The binder covers a surface of a cyclic nucleotide-binding domain-containing protein from Nitrospirota where strands, short loops and helices meet. It is a nanobody, with three variable loops, CDR1 to CDR3.

Target sequence: MGIIDEIKIFYDLGENEKETVNRLLQVRDFKPGEVIYGEGESGESALDIIVKGKVKINRVTIEGEQLQMATLRAGEKFGIMSFLDGSRHNASVVAEEETRLLILKKSDFDNLIQTNPVIGVKILRNIAVGLAKLVKDLNAQHMDLMHMMFRKSK

Starting nanobody: QVQLQESGGGLVQSGGSLRLSCAASRNNIDFITMGWYRQAPGNQRELVASIKLNGKTEYVDSVKGRFTISRDIAENTVYLQMNSLNPEDTAVYYCKGETADYSPDNNYWGKGTQVTVSS

Predicted starting complex, target first:
Amino acid sequence: MGIIDEIKIFYDLGENEKETVNRLLQVRDFKPGEVIYGEGESGESALDIIVKGKVKINRVTIEGEQLQMATLRAGEKFGIMSFLDGSRHNASVVAEEETRLLILKKSDFDNLIQTNPVIGVKILRNIAVGLAKLVKDLNAQHMDLMHMMFRKSK
Amino acid sequence: QVQLQESGGGLVQSGGSLRLSCAASRNNIDFITMGWYRQAPGNQRELVASIKLNGKTEYVDSVKGRFTISRDIAENTVYLQMNSLNPEDTAVYYCKGETADYSPDNNYWGKGTQVTVSS
């Protein structure tokens, strides 16, 4: 069964479907401090799944300073927007400790959709559900921030 | 920071039922296994039930047939339906979430909810 049974976006794939996806997944290991990719790089669009370790996501401000956007740990994913639409990376990603990624390239996934659209639909639905919940969480945070701002204006 | 929050505990008479819920404060984390543990005074924390992403469940023998674990994968939520409760089920019940890494830092615990079963 292997590591693919531990990934939420694949949870409802059948055994043969999991085997098909597993053949597309690449494994990469990173040392602490190693750059996974830089902001603005026209590298490979991919979905990156953290199975071990921790990464830091940073953007460069207009003033040229590094701004830490997030820290992600095992069980979290990044690169979703570039994976979906092919856009450039809008942030840099650096391993903060020994980190292992499972990587699904956009090109491989696009080919998979052509050859096995049922797998593609299941994966895309699971990604969409996750994005919907992210939007709900962001909306709630925005409402909390607005309430704090109004309270502090007194 | 991801936090797990239990609800549904309380006082119930022997033979009664309770339903525990546990949700993650944020949904960006993929728990491979979610589960319930309990700790009675003077005892070590013990597994009650767990459920994996594939739906596979595990139960301690003393609750089989009386307790049912389920999860909502999309909501990052786990439930424990506890039927035919008896005083020996009295404990603080803790929710646990596990991610893919075996590191201790990949285990997430709730603060616990008290379940008290009166005779």
């Amino acid at each position: 069964m292997g590591i693919i049974d531990e990934i939420k976006i694949f949870y409802d794939l059948g055994e043969n479907e999991k085997e098909t996806v597993n053949r597309l997944l690449q494994v990469r290991d990173f040392k602490p401090g190693e750059v996974i990719y830089g902001e603005g790089e026209s590298g490979e669009s991919a979905l990156d799944i953290i199975v071990k370790g921790k990464v830091k996501i940073n953007r460069v401000t207009i003033e040229g300073e590094q701004l830490q956007m997030a820290t992600l740990r095992a069980g979290e994913k990044f690169g979703i927007m570039s994976f979906l639409d092919g856009s450039r990376h809008n942030a840099s990603v650096v391993a903060e400790e020994e980190t292992r990624l499972l990587i699904l390239k956009k090109s491989d996934f696009d080919n998979l959709i052509q050859t096995n659209p049922v797998i593609g639909v299941k994966i895309l639905r699971n990604i969409a559900v996750g994005l919907a919940k992210l939007v709900k969480d962001l909306n709630a945070q925005h409402m909390d921030l607005m309430h704090m701002m109004f309270r502090k204006s007194k | 920071q991801v936090q797990l929050q239990e609800s549904g505990g309380g006082l119930v008479q022997s033979g009664g039922s309770l339903r525990l819920s546990c949700a993650a404060s944020r949904n960006n984390i993929d728990f491979i296994t979610m589960g319930w543990y309990r700790q009675a005074p003077g005892n070590q924390r013990e597994l009650v039930a767990s459920i994996k992403l594939n739906g596979k469940t595990e139960y301690v023998d003393s609750v089989k047939g009386r307790f049912t674990i389920s999860r909502d994968i999309a909501e990052n939520t786990v439930y424990l339906q506890m039927n035919s409760l008896n005083p020996e089920d009295t404990a603080v019940y803790y929710c646990k979430g596990e991610t893919a890494d075996y590191s201790p830092d990949n285990n997430y615990w709730g603060k616990g909810t008290q379940v008290t079963v009166s005779s």

Residues are numbered sequentially along each chain, not by an antibody scheme. Every structure and outcome here is computed, and no binding was measured. Each step makes two substitutions in the template, the best design so far, so neither can be judged alone.

## Step 1

CDR3 aspartate 101, which touches target Lys52 and Ala74 and hydrogen-bonds to Gly53's backbone, changes to tyrosine. Asparagine 106, grazing Ala74, changes to isoleucine. Does greater hydrophobicity help?

Prediction: Binding diminishes. Tyr101 lies against target Ile3, Glu6 and Val51, while Ile106 finds no lasting partner. The ring may not repay the aspartate's lost contacts.

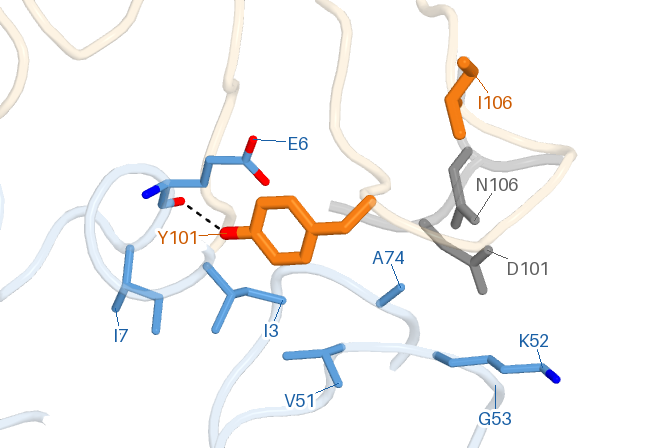
Aspartate 101 to tyrosine and asparagine 106 to isoleucine near target Glu6, Val51 and Lys52, with old side chains gray, new ones orange and target residues blue. Here and below, any dashes link polar atoms that lie close in one sampled model; some don't hold up in repeat predictions, and the text doesn't count them.

## Step 2

CDR1 asparagine 28, skimming target Gly75 and Glu76, changes to leucine. CDR3 threonine 99, against target Ala74 and Gly75, changes to lysine. What follows?

Prediction: The complex is greatly destabilized, with no reliable placement of the nanobody. Lysine may be too long for threonine's close fit.

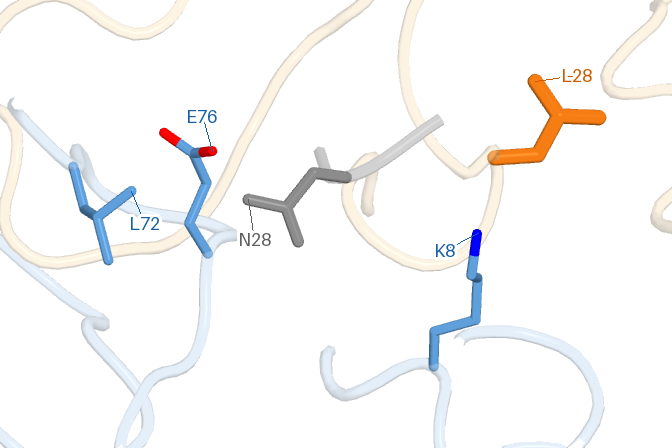
Asparagine 28 to leucine, overlaid on the template's pose, near target Lys8 and Glu76.

## Step 3

CDR1 aspartate 30 forms salt bridges with target Lys8 and Lys77 and a backbone hydrogen bond with Gly75. It changes to proline, and isoleucine 32, touching target Glu6, to threonine. How does the loop respond?

Prediction: The variant binds far worse, and its position is uncertain. Proline has neither a charge nor a backbone NH, which could undo aspartate's links.

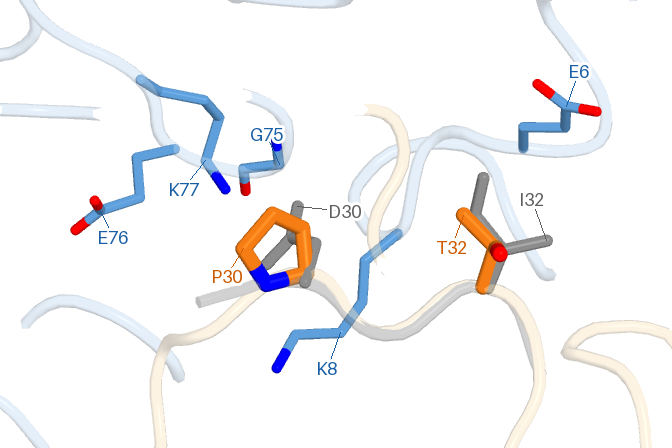
Aspartate 30 to proline and isoleucine 32 to threonine, overlaid on the template's pose, near target Glu6, Lys8 and Lys77.

## Step 4

CDR1 isoleucine 29, against target Glu76, changes to valine. CDR2 leucine 53, against target Glu6, Ile7 and Tyr11, changes to phenylalanine. Are these hydrophobic residues interchangeable?

Prediction: Binding falls sharply, leaving no dependable arrangement. Shape may matter, since valine shortens one contact while the ring could crowd the other.

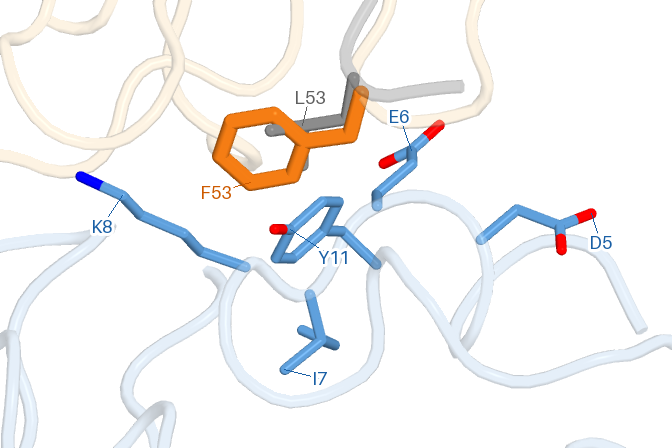
Leucine 53 to phenylalanine near target Glu6, Ile7 and Tyr11.

## Step 5

In CDR3, alanine 100, just reaching target Glu6 and Val51, changes to valine, and asparagine 107, without a steady partner, to aspartate. What is the effect?

Prediction: The pair boosts binding and enters the template. Val100 rests against target Ile3, Glu6 and Val51, probably filling spare room, and binder Tyr102 gains a hydrogen bond to Glu6. Asp107 makes no steady contact.

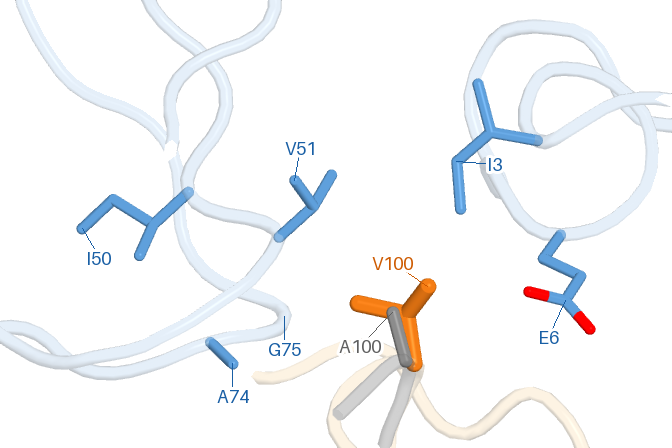
Alanine 100 to valine near target Ile3, Glu6 and Val51.

## Step 6

Asparagine 28, now hydrogen-bonded to target Glu76, changes to phenylalanine. Leucine 53, touching target Glu6 and Tyr11, changes to isoleucine. How does the complex fare?

Prediction: It is destabilized. Phe28 reaches target Ile80, Gly130 and Leu131, and Ile53 keeps both contacts. However, the Glu76 bond disappears, as does one from binder Ile73's backbone to target Lys8, perhaps outweighing the gains.

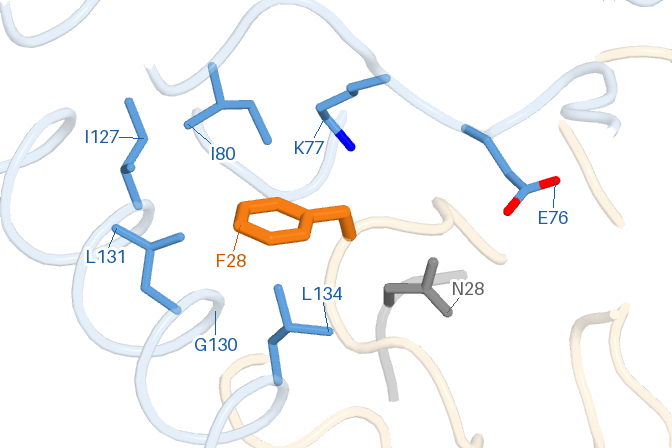
Asparagine 28 to phenylalanine near target Glu76, Ile80 and Leu131.

## Step 7

CDR3 aspartate 105 changes to phenylalanine and tyrosine 108 to arginine. Both only brush target Arg73. Do such peripheral positions matter?

Prediction: This design binds worse. Phe105 has no lasting contact, and Arg108 sits near target Arg73, where like charges probably repel.

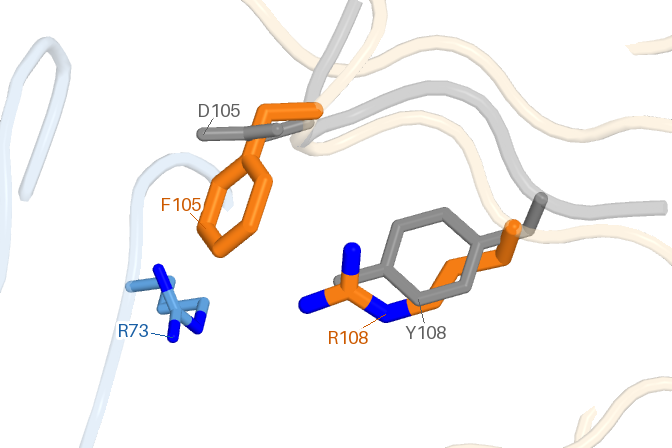
Aspartate 105 to phenylalanine and tyrosine 108 to arginine beside target Arg73.

## Step 8

CDR1 arginine 26, salt-bridged to target Glu76, changes to glycine, and isoleucine 32, on target Glu6, to proline. What does reshaping the loop do?

Prediction: It stabilizes the complex, and both substitutions are kept. Gly26 only grazes target Asp137, Pro32 still touches Glu6, and binder Asp30 gains a hydrogen bond to target Lys8's backbone. An easier loop conformation may offset the lost salt bridge.

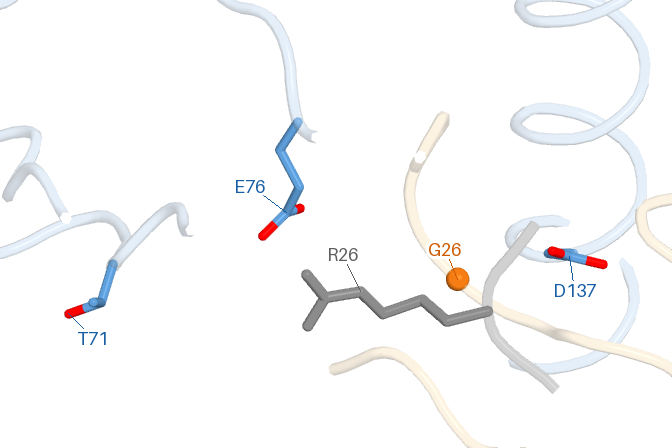
Arginine 26 to glycine near target Glu76 and Asp137.

## Step 9

Asparagine 27, hydrogen-bonded to target Glu76, changes to tryptophan. Isoleucine 29, against target Gly75 and Glu76, changes to leucine. Is there room in CDR1?

Prediction: The variant binds better and becomes the template. Trp27 settles against target Ile80, Lys133 and Leu134, plausibly burying hydrophobic surface. Leu29 keeps both contacts, and binder Gly26 and Asn28 gain hydrogen bonds to target Lys133 and Lys77, respectively.

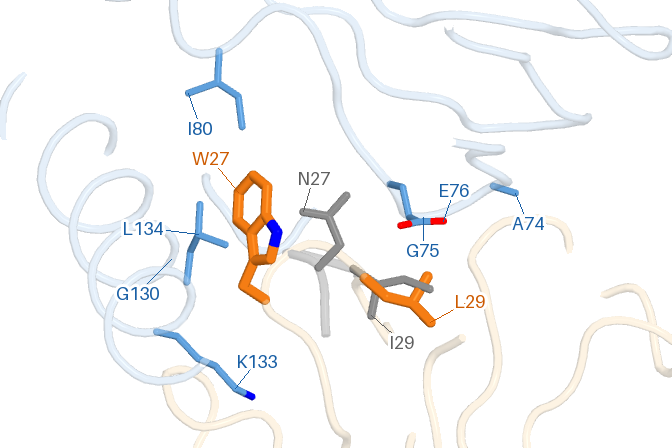
Asparagine 27 to tryptophan and isoleucine 29 to leucine near target Glu76, Ile80, Lys133 and Leu134.

## Step 10

Aspartate 30, salt-bridged to target Lys77, changes to threonine. Valine 100, touching target Ile3, Glu6, Val51 and Ala74, changes to leucine. What results?

Prediction: Binding is greatly diminished. Thr30 hydrogen-bonds to the backbone of target Lys8 and Gly75 but cannot form the salt bridge, a likely cost. Leu100 trades Ile3 and Ala74 for Gly75.

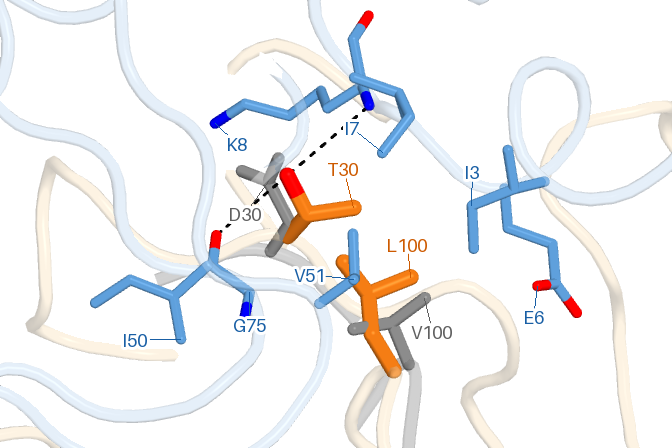
Aspartate 30 to threonine and valine 100 to leucine near target Glu6, Lys8, Val51 and Gly75.

## Step 11

Aspartate 30, between target Lys8 and Lys77, changes to histidine. Tyrosine 102, hydrogen-bonded to target Glu6, changes to methionine. Can these stand in?

Prediction: The complex is strongly destabilized, with no trustworthy docking. Losing both the negative charge and tyrosine's hydroxyl may be responsible.

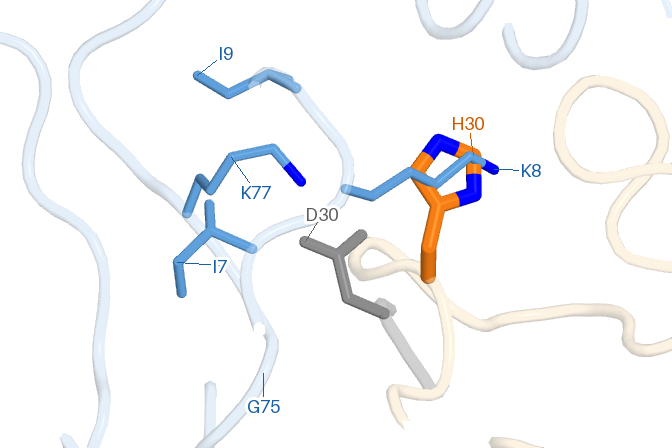
Aspartate 30 to histidine, overlaid on the template's pose, near target Lys8 and Lys77.

## Step 12

Leucine 53, on target Glu6, Ile7 and Tyr11, changes to asparagine. Asparagine 106, now hydrogen-bonded to target Arg73, changes to serine. Do small polar groups suit?

Prediction: The nanobody binds much worse and cannot be placed with confidence. Asparagine resembles leucine in size but probably covers Ile7 and Tyr11 poorly.

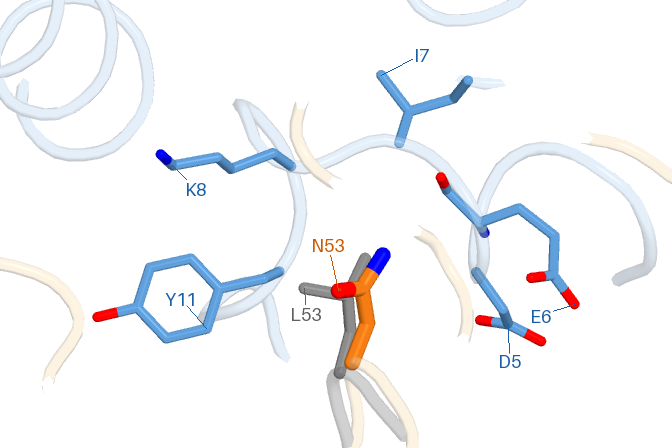
Leucine 53 to asparagine, overlaid on the template's pose, near target Ile7 and Tyr11.

## Step 13

Aspartate 30, paired with target Lys77, changes to valine, and aspartate 101, touching target Ala74, to asparagine. What does removing two charges do?

Prediction: Binding drops steeply, and the arrangement is unresolved. All four replacements of Asp30 accompany large predicted losses, suggesting that its charge matters.

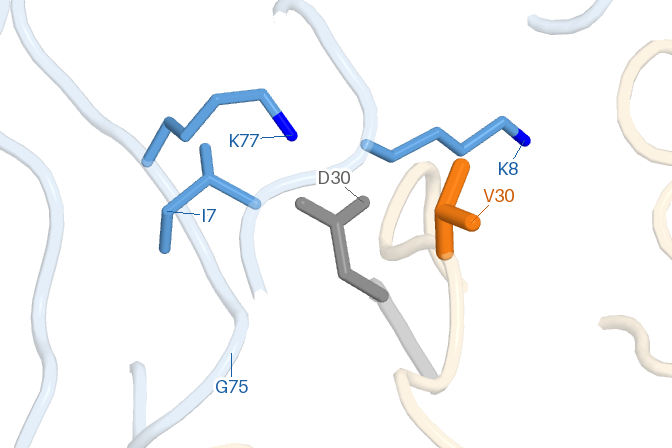
Aspartate 30 to valine, overlaid on the template's pose, near target Lys8 and Lys77.

## Step 14

Asparagine 28, with hydrogen bonds to target Lys77, changes to isoleucine. Leucine 29, against target Gly75 and Glu76, changes to phenylalanine. How does the strand receive them?

Prediction: The complex is heavily destabilized. Ile28 keeps only a contact with Glu76, and Phe29 leaves Gly75 for target Arg73. Hydrogen bonds to Lys77 and to target Lys133 vanish, suggesting a displaced loop.

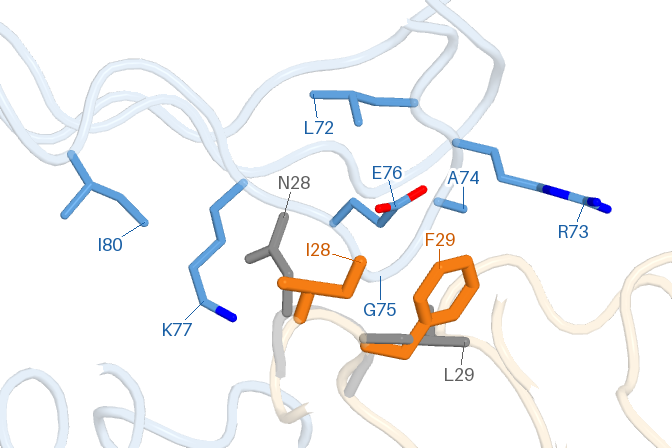
Asparagine 28 to isoleucine and leucine 29 to phenylalanine near target Arg73, Glu76 and Lys77.

## Step 15

Asparagine 106 changes to aspartate and tyrosine 108 to valine. Both currently hydrogen-bond to target Arg73. Does binding shift?

Prediction: It is essentially unchanged, and the template stays. Both new residues merely brush Arg73, so those bonds, possibly exposed to water, seem to contribute little.

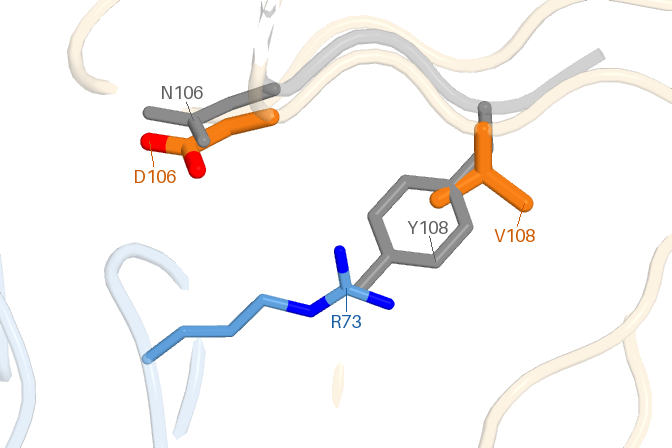
Asparagine 106 to aspartate and tyrosine 108 to valine beside target Arg73.

## Step 16

Proline 32, touching target Glu6, changes to lysine. CDR2 asparagine 54, without a steady partner, changes to serine. What happens?

Prediction: Binding is boosted, and both substitutions carry forward. Lys32 lies against Glu6, where opposite charges may help, although no salt bridge appears. Ser54 has no lasting contact, while binder Leu53 gains target Lys8 and binder Asp101 regains target Lys52.

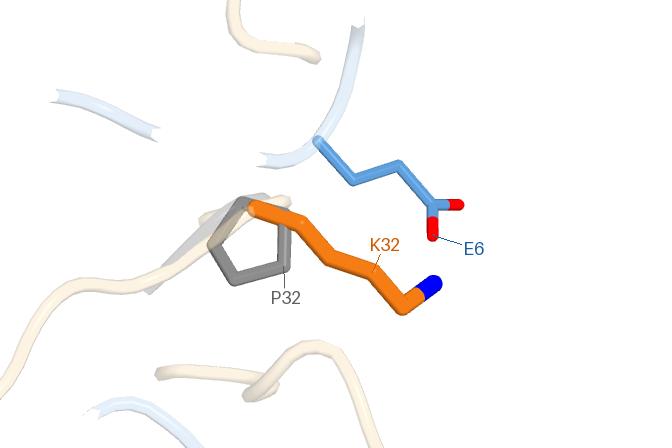
Proline 32 to lysine beside target Glu6.

## Step 17

Leucine 29, on target Gly75 and Glu76, changes to glycine. Tyrosine 108, now skimming target Arg73, changes to aspartate. How does this trade balance?

Prediction: The design binds worse. Asp108 forms a salt bridge with Arg73, but Gly29 hardly reaches the target, and binder Trp27 abandons target Ile80, Lys133 and Leu134. Leucine may help hold the tryptophan in place.

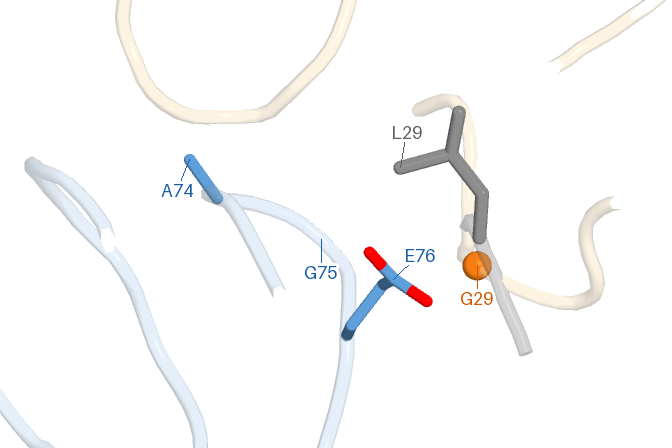
Leucine 29 to glycine near target Gly75 and Glu76.

## Step 18

Leucine 29, against target Gly75 and Glu76, changes to phenylalanine, and leucine 53, against target Glu6, Ile7 and Lys8, to serine. Does the interface adapt?

Prediction: The complex is severely destabilized, with no credible placement. The ring may crowd the strand while serine leaves a gap.

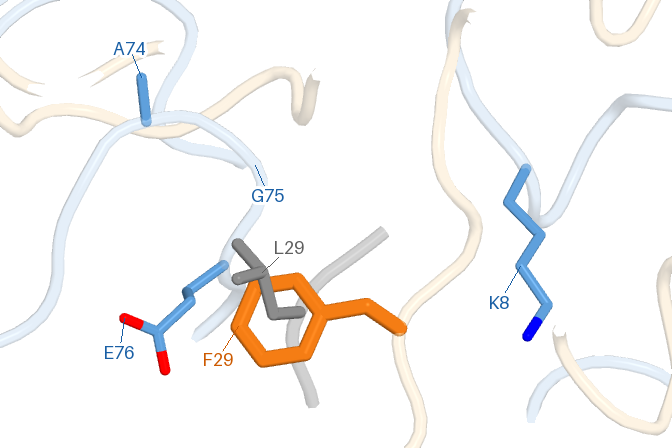
Leucine 29 to phenylalanine, overlaid on the template's pose, near target Gly75 and Glu76.

## What the predictions favor

The best design comes from step 16 and is predicted to bind far better than the start, with a confidently modelled interface. It carries Gly26, Trp27, Leu29, Lys32, Ser54, Val100 and Asp107.

Final nanobody: QVQLQESGGGLVQSGGSLRLSCAASGWNLDFKTMGWYRQAPGNQRELVASIKLSGKTEYVDSVKGRFTISRDIAENTVYLQMNSLNPEDTAVYYCKGETVDYSPDNDYWGKGTQVTVSS

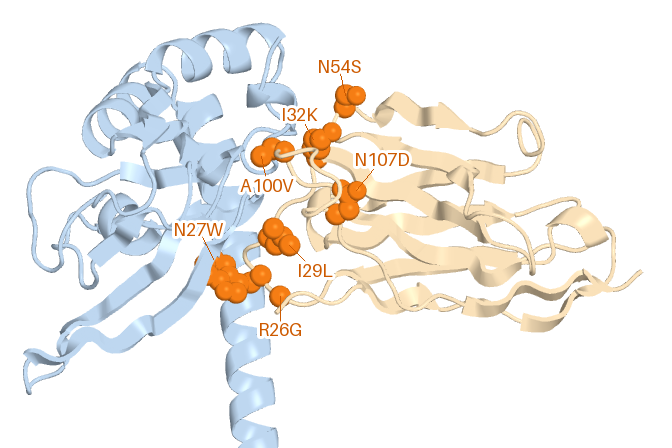
The final complex, with the target pale blue, the binder pale orange and side chains that differ from the start as orange spheres.

CDR1 carries much of the interface. The predictions favor a large aromatic at binder position 27, against target Ile80, Gly130, Lys133 and Leu134. They favor a hydrogen-bonding asparagine at 28 and a negative aspartate at 30, both engaging target Lys77, with leucine at 29 over target Gly75 and Glu76.

Elsewhere, the favored residues are lysine at 32 beside target Glu6, leucine at 53 against target Glu6, Ile7 and Lys8, and a compact valine at 100 against target Val51. Binder Thr99 and Asp101 cover target Ala74, and framework Ile73 meets target Lys8 and Tyr11.

With the caution that every substitution was paired, the predictions argue against neutralizing binder position 30, making 28 hydrophobic, placing a ring or glycine at 29, replacing Leu53, or bringing a positive charge near target Arg73.